# Fitting a helical minibinder to a flavin reductase like domain-containing protein

How do you cover a hydrophobic patch when charged side chains sit all around it? That was the problem at this site on a flavin reductase like domain-containing protein. Valines, isoleucines and a proline offered nonpolar surface, while the neighbouring glutamates and arginines needed either water or polar partners.

The target sequence: MKRVVQPKVLYFGTPVVLVSSRNPDGTTNLGPMSSAWWLDRSAMLGMSASSQTVRNLVERPECVLNLVEPAMVAALDRIALLTGASEMSEAKRRRGYRYEPDKFTAAGLTREPGGLVAVDAVQESPITLEGHIVAIHRVGPEGSNLRALELAVERVNVREDLLMDQHPTHIDPLRWDPLIMKFTEYFAGGRPAYASSLARGWDMPPLQPTSPLQI

The starting binder, 93 residues long: GLELFKKTRKLGKEAIAKKDKALMEEFFKLFKEHMKKFNALFAEKAKTEKDKSALFEFKFEAAQPSFKLFRLAYKAIRIDPSVAPLHKEVLRV

The predicted pose of the binder on its target:
């Protein structure tokens, strides 16, 4: 039996991402978020127009999507209620948000220059996507502060230990363990659930026979 | 503004279709001019519009053409990487 409910948030298991964007003073802002998905070479991000990330991207549309693994969760939590916007809504202030222009230092994260885009990546991030905004769409009822950001992904950088031994240009799904957001809590450690017919249809390399990172 | 954007986009599409470096160089010249005008337009609006939400909405609508030019710039760089420094000059505006 199912029950009709009104959840506070609709985060049913979404990837955690740190979005790098260029501030007006040339420094790099980090915006943690989890309303992200991919289609082909595009990424879609759901963010508030009041965020420093969106304000930065309308002026300078280049960004880095820093994907997050579980080892980074403490760093992520240190900046979860920090904003790069010096002006914030009363609602954000009541939730305990505080202004912080240097989220790399606050999180204990290391800057790494972008290879293609002029925005710093997070060195500790095992997968970084360099790209740029191609469109921003309004979301929700008229007057809503919500935006859907459409990005073109131009470069994918992957830490070598996530690549398949026999197919070294392919990411091994047994080695990549994304940090997942569910209802404001962090989760990890997904397990293989089924032998996939989709993988055959897309001509994906077979999974590696043994992996010391498997549980 | 709108006329410069349309001219720049048309030139960029032509440069890409023909894979013509000289046309790409002219595209980046116009793209740089477009970004200078976009920055100036926003700076001028900020002098008279003190409502932060309204100023953002103005910038948001004004930025839409720029996104299309960035996409053309990256396509040009894929065809001829030697034009990448011209894109970096646009980013410095």
């Amino acid at each position: 039996m199912k029950r009709v409910v009104q959840p506070k948030v609709l985060y049913f298991g979404t990837p955690v991402v740190l979005v790098s964007s260029r501030n007006p003073d040339g420094t790099t802002n980090l915006g943690p978020m989890s309303s992200a998905w991919w289609l082909d070479r595009s990424a879609m991000l759901g963010m508030s127009a009041s965020s420093q990330t969106v304000r930065n991207l309308v002026e300078r549309p280049e960004c880095v999507l820093n994907l997050v693994e579980p080892a980074m969760v403490a760093a992520l939590d240190r900046i979860a209620l920090l904003t790069g916007a010096s002006e914030m809504s009363e609602a954000k202030r009541r939730r305990g948000y505080r202004y912080e222009p240097d989220k790399f230092t606050a999180a204990g994260l290391t800057r790494e220059p972008g290879g293609l885009v002029a925005v710093d990546a997070v060195q500790e991030s095992p997968i970084t996507l360099e790209g740029h905004i191609v469109a921003i769409h309004r979301v929700g009822p008229e007057g809503s502060n919500l935006r859907a950001l459409e990005l073109a992904v131009e470069r994918v950088n992957v830490r070598e230990d996530l690549l398949m031994d026999q197919h070294p240009t392919h990411i091994d799904p047994l080695r990549w363990d994304p940090l997942i957001m569910k209802f404001t809590e962090y989760f990890a450690g997904g397990r293989p659930a089924y032998a996939s017919s989709l993988a055959r249809g897309w001509d994906m390399p077979p999974l590696q026979p043994t992996s010391p990172l498997q549980i | 503004g709108l006329e410069l954007f349309k001219k720049t986009r048309k030139l960029g599409k032509e440069a890409i279709a023909k894979k013509d470096k000289a046309l790409m160089e002219e595209f980046f010249k116009l793209f740089k001019e477009h970004m200078k005008k976009f920055n100036a337009l926003f700076a001028e609006k900020a002098k008279t519009e003190k409502d932060k939400s309204a100023l953002f909405e103005f910038k948001f609508e004004a930025a839409q053409p720029s996104f299309k030019l960035f996409r053309l710039a990256y396509k040009a760089i894929r065809i001829d990487p030697s034009v990448a420094p011209l894109h970096k000059e646009v980013l410095r505006v």

The binder laid helix 3 across the site, with helices 2 and 4 contributing at the edges. Each variant made one replacement in the current lead, meaning the best design up to that point, and was compared with it. All structures and changes in binding here were predicted, not measured.

## The middle and far end of helix 3

The predicted change in binding for Phe67Val was a large decrease. In the starting design, this ring in the middle of helix 3 rested against target Val58, Pro61, Ile133, Val134 and Ile136. With valine, the binder could not be placed reliably, so there were no new contacts to interpret. A short, branched side chain probably could not span that hydrophobic surface, and Phe67 stayed.

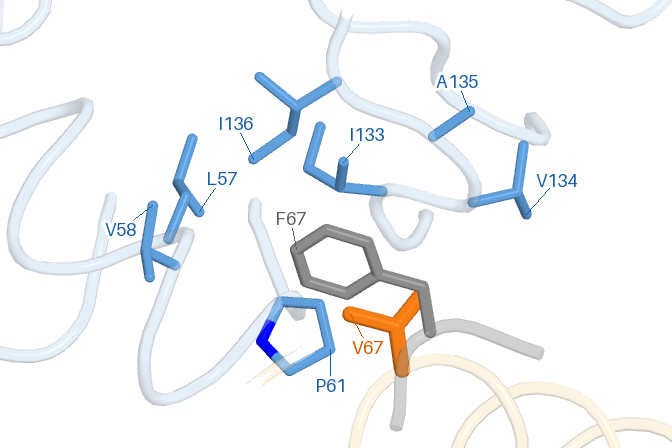
Phe67Val near target Val58, Pro61, Ile133, Val134 and Ile136, with the old side chain in gray, the new one in orange and target residues in blue. In every panel, a dashed line is a polar contact in that particular model; the text goes by what most predictions agree on, which may be fewer bonds.

Ala63Met, one turn earlier, was predicted to be neutral for binding. Alanine already touched target Val58, and methionine kept that contact while extending to Glu59. The extra reach brought no evident benefit, perhaps because ordering a flexible side chain cost about as much as the contact returned.

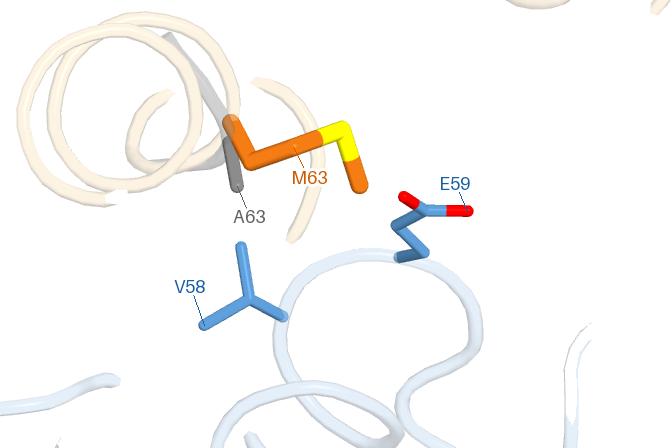
Ala63Met beside target Val58 and Glu59.

The computed effect of Arg78Lys on binding was neutral. At the far end of helix 3, arginine formed a salt bridge with target Glu154 and a hydrogen bond to its backbone. Lysine preserved only the salt bridge, which suggested that the backbone bond added little.

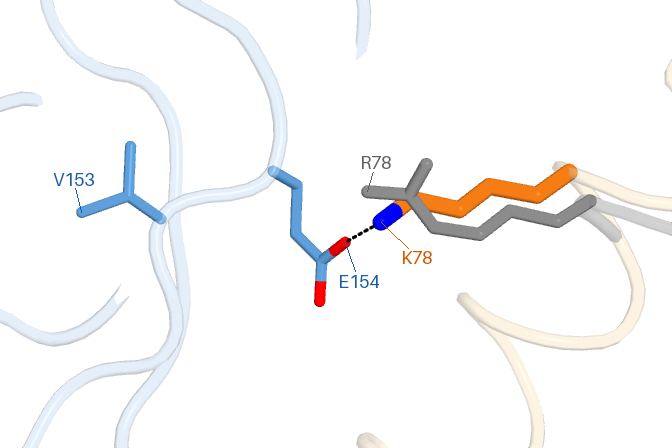
Arg78Lys with target Val153 and Glu154.

For Arg78Tyr, predicted binding was essentially unchanged. Tyrosine gave up both of arginine's interactions with target Glu154 and found no lasting partner of its own. Even the salt bridge therefore looked dispensable, as ion pairs can be when water competes for them. The starting design remained the current lead.

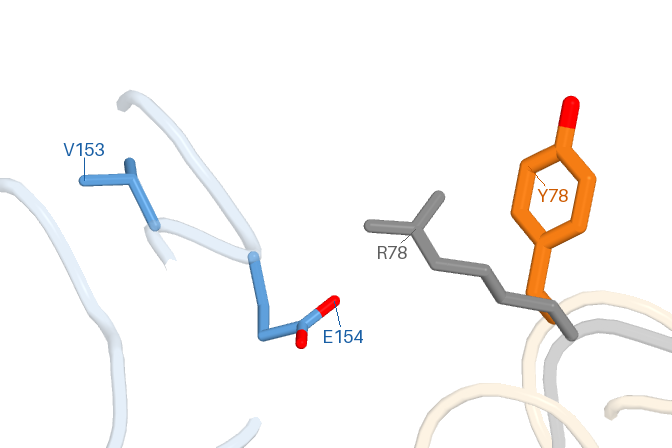
Arg78Tyr with target Val153 and Glu154.

Phe60Leu was favorable for predicted binding and was carried forward. Both side chains reached from helix 3 to target Ile136, so the differences lay elsewhere. Binder Phe42 gained contact with target Val58 and binder His87 settled against target Glu62, while binder Phe67 lost touch with Ile136. The smaller hydrophobic residue may have let the flanking helices seat more closely.

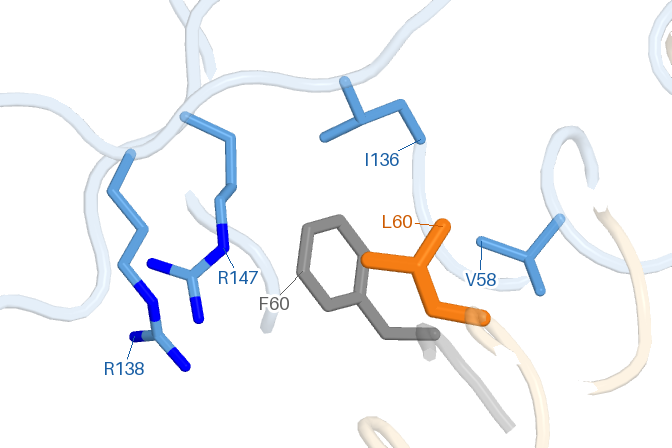
Phe60Leu among target Val58, Ile136, Arg138 and Arg147.

The modelled effect of Ala63Phe on binding was neutral, and alanine was retained. The ring still met target Val58, but the binder shifted. On helix 3, Phe56 gained contact with target Arg55, Lys59 met target Val58, and Glu61 paired with target Arg138. On helix 2, Phe38 and Phe42 came away from target Glu59, and Phe42 also left Val58. These gains and losses apparently cancelled.

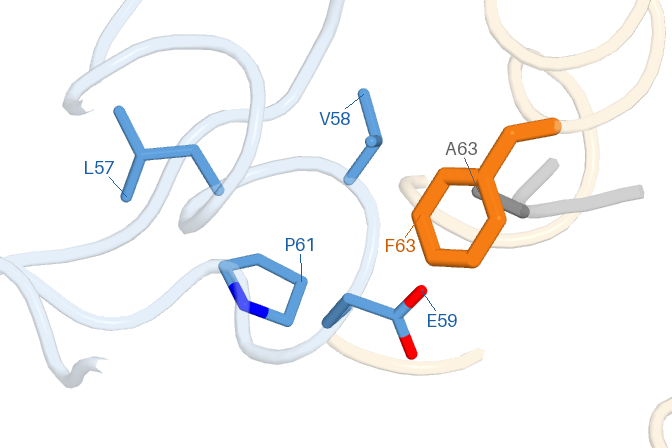
Ala63Phe near target Leu57, Val58, Glu59 and Pro61.

## Around target Glu59 and Glu62

Asn39His gave a predicted increase in binding and joined Leu60 in the current lead. The asparagine on helix 2 had only grazed target Arg60. Histidine lay against both Glu59 and Arg60 of the target and hydrogen bonded to Glu59, which lost its salt bridge to binder Lys59. An imidazole offers a flat surface and a hydrogen bond donor together, a combination that plausibly suited this charged edge.

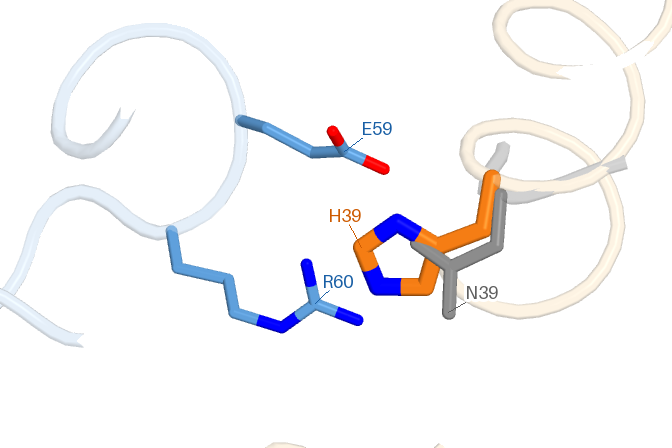
Asn39His beside target Glu59 and Arg60.

Tyr74Phe was computed to be neutral for binding. Removing the hydroxyl from this helix 3 residue removed its hydrogen bond to target Glu62, but the ring still lay against Glu62, Leu116, His132 and Glu154. Nearby, binder Leu91 gained packing against target Arg60, and binder Arg71 left target Val134. The ring seemed to matter more than the hydroxyl, although the current lead kept tyrosine.

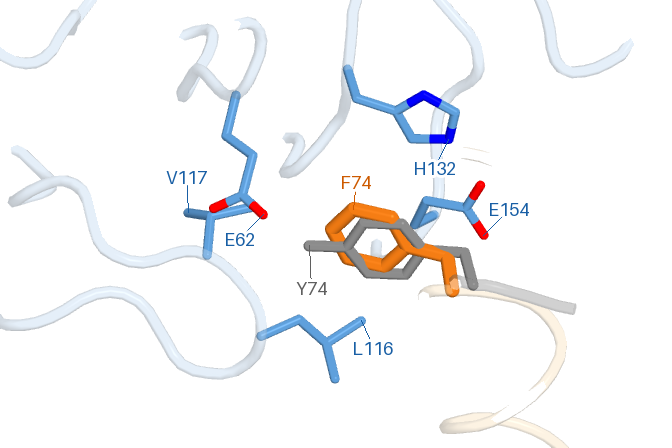
Tyr74Phe among target Glu62, Leu116, His132 and Glu154.

The predicted effect of Ala63Tyr on binding was strongly detrimental, and it was dropped. Tyrosine reached beyond target Val58 to Glu59, which lost its contact with binder Phe38 and both its packing and hydrogen bond with binder His39. New contacts from binder Lys59 to target Val58, Glu59 and the Arg55 backbone did not compensate.

Size alone was a poor explanation, since methionine and phenylalanine had been tolerated here. Tyrosine may have disrupted the His39 interaction, which those earlier variants lacked, so the role of its hydroxyl could not be separated from that of the changed background.

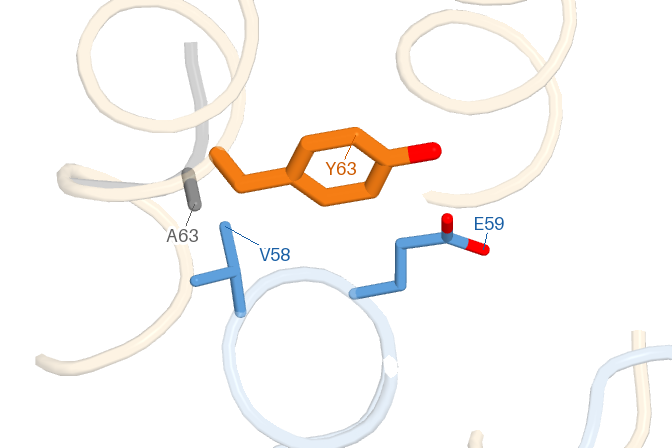
Ala63Tyr beside target Val58 and Glu59.

## The near end of helix 3 and neighbouring helix 2

With Phe56Leu, computed binding decreased, so phenylalanine stayed. The ring had covered target Ala49, Val54 and Val58, whereas leucine touched Ala49 and Ser50. Binder His39 also lost its hydrogen bond to target Glu59, which paired with binder Lys59 again. Either loss could have contributed, and added packing by binder Leu60 and Phe67 did not offset them.

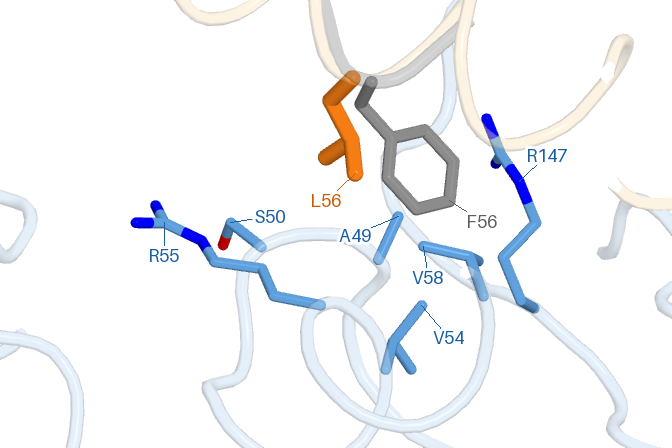
Phe56Leu near target Ala49, Ser50, Val54 and Val58.

Lys52Val was neutral for predicted binding and was not kept. Lysine, early in helix 3, formed a salt bridge with Glu87 in a target loop, while valine made no persistent contact. As at binder position 78, a peripheral charge pair appeared to contribute little.

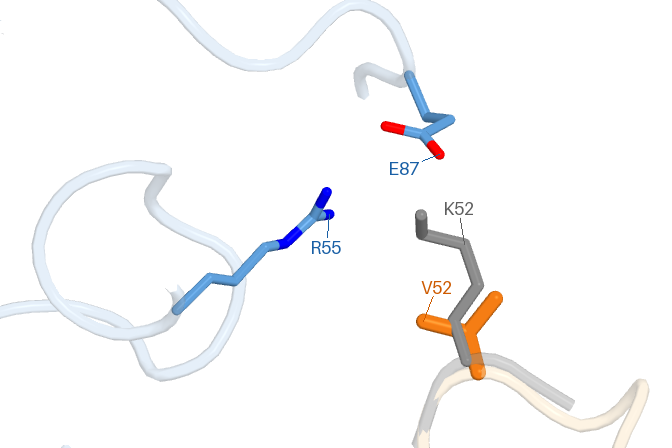
Lys52Val with target Arg55 and Glu87.

The effect of Phe38Arg on modelled binding was neutral, leaving the current lead unchanged. Like phenylalanine, arginine lay against target Glu59, and it added a salt bridge and a hydrogen bond to that residue's backbone. Binder Lys59 also paired with the glutamate. However, binder His39 lost its packing there, and binder Phe42 and Ala63 left target Val58, so the polar gains may have been paid for in fit.

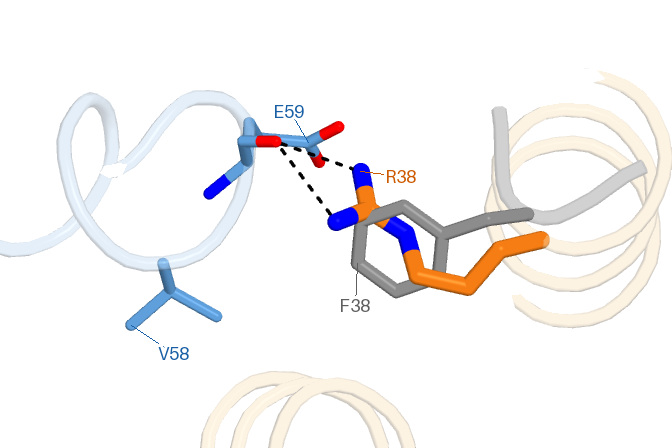
Phe38Arg beside target Val58 and Glu59.

## Helices 3 and 4 against the target's strands

Arg71Lys produced no appreciable change in predicted binding. Arginine stretched from helix 3 across target His132 and Val134, whereas lysine only brushed His132. Binder Leu91 meanwhile gained contact with target Arg60. The arginine's packing seemed to be minor or easily offset, and the replacement was not adopted.

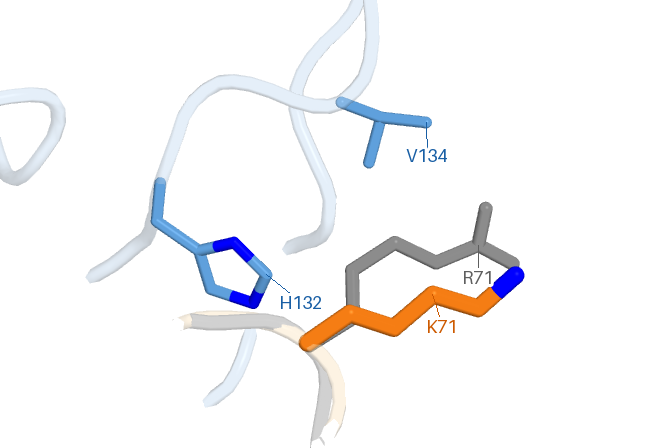
Arg71Lys near target His132 and Val134.

Leu91Arg, on helix 4, was predicted to be neutral for binding. Leucine touched target Glu62 and Ala118. Arginine kept those contacts, reached Val117, formed a salt bridge with Glu62 and hydrogen bonded to the Leu116 backbone, while its own backbone bonded to target Arg22. The cost of desolvating and ordering a long, charged side chain may have absorbed these gains, and the current lead did not change.

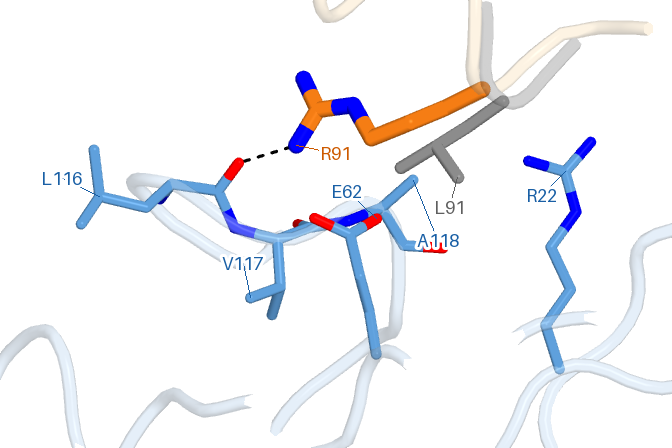
Leu91Arg among target Arg22, Glu62, Leu116, Val117 and Ala118.

The computed effect of Leu91Ala on binding was strongly favorable, and this variant became the current lead. Alanine gave up leucine's packing and only skimmed target Arg22, Glu62 and Ala118, while neighbouring binder Arg92 came to rest against Arg22. A small side chain may have let the end of helix 4 settle in a way that neither leucine nor arginine allowed. The contacts alone did not explain the size of the gain.

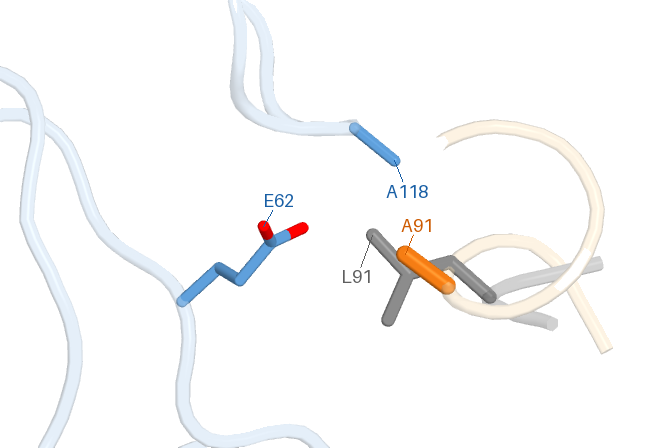
Leu91Ala beside target Glu62 and Ala118.

## The patch at target Ala49 and Val54

For Phe56Glu, predicted binding stayed about the same. Glutamate abandoned the ring's packing against target Ala49, Val54 and Val58, retaining only a marginal contact with Ala49. A carboxylate is ordinarily a poor match for such a surface, and the contacts did not show why it was tolerated. The replacement was not carried forward.

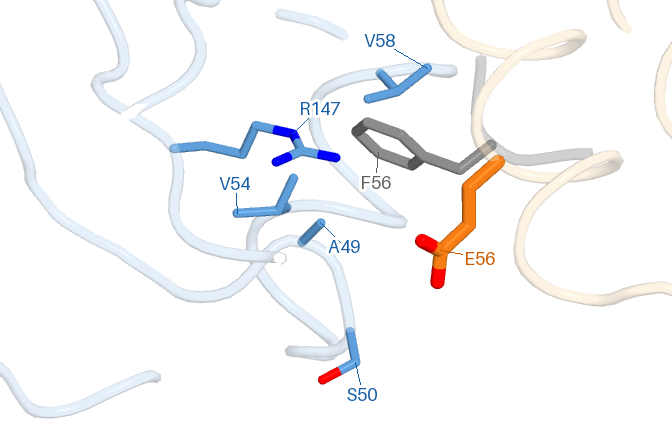
Phe56Glu near target Ala49, Ser50, Val54 and Val58.

Phe56Met was neutral for modelled binding. Methionine lay against target Arg55 instead of the ring's hydrophobic patch, and binder Leu60 picked up target Val58. With both glutamate and methionine tolerated, loss of the ring could not by itself explain the leucine result. Only leucine had cost binder His39 its hydrogen bond, a possible cause, but it had also been tested before Leu91Ala was present.

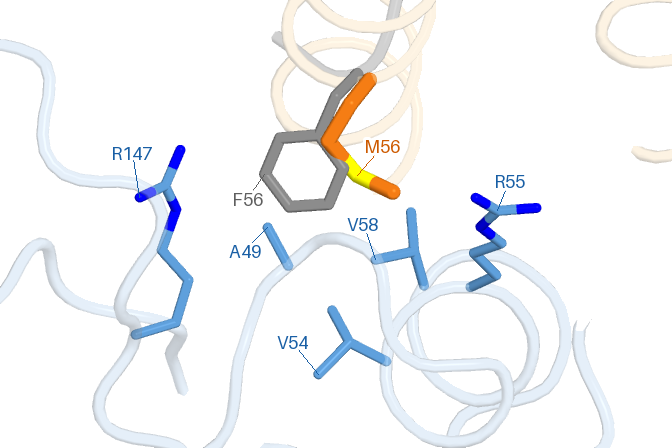
Phe56Met near target Ala49, Val54, Arg55 and Val58.

## The interface as a whole

The best design combined Asn39His, Phe60Leu and Leu91Ala. It was predicted to bind far better than the starting design, and its interface was modelled with confidence.

Its sequence: GLELFKKTRKLGKEAIAKKDKALMEEFFKLFKEHMKKFHALFAEKAKTEKDKSALFEFKLEAAQPSFKLFRLAYKAIRIDPSVAPLHKEVARV

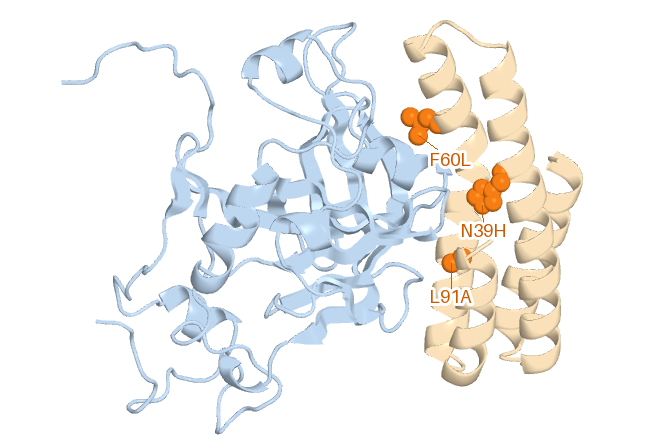
The final complex, with the target in pale blue, the binder in pale orange and the side chains from Asn39His, Phe60Leu and Leu91Ala as orange spheres.

The predictions favored a large hydrophobic residue at binder position 67, where phenylalanine covered target Val58, Pro61 and Ile133. Around that anchor, they preferred leucine to phenylalanine at binder position 60, facing target Ile136, and histidine to asparagine at position 39, where it could both pack and hydrogen bond at target Glu59. At binder position 91, they strongly favored alanine over the longer side chains tried.

Other binder positions were more permissive. Either aromatic ring served at 74, and phenylalanine or arginine served at 38. The salt bridges from 52 and 78 could each be lost, and lysine could stand in at 71. Position 56 accepted glutamate and methionine, though neither improved on phenylalanine.

The replacements to avoid, in the backgrounds tested, were valine at 67, tyrosine at 63 and leucine at 56. Extra bulk at 63 never helped, nor did new arginine salt bridges from 38 or 91. Overall, the predictions favored keeping the hydrophobic centre covered, preserving the His39 hydrogen bond and leaving room at the end of helix 4.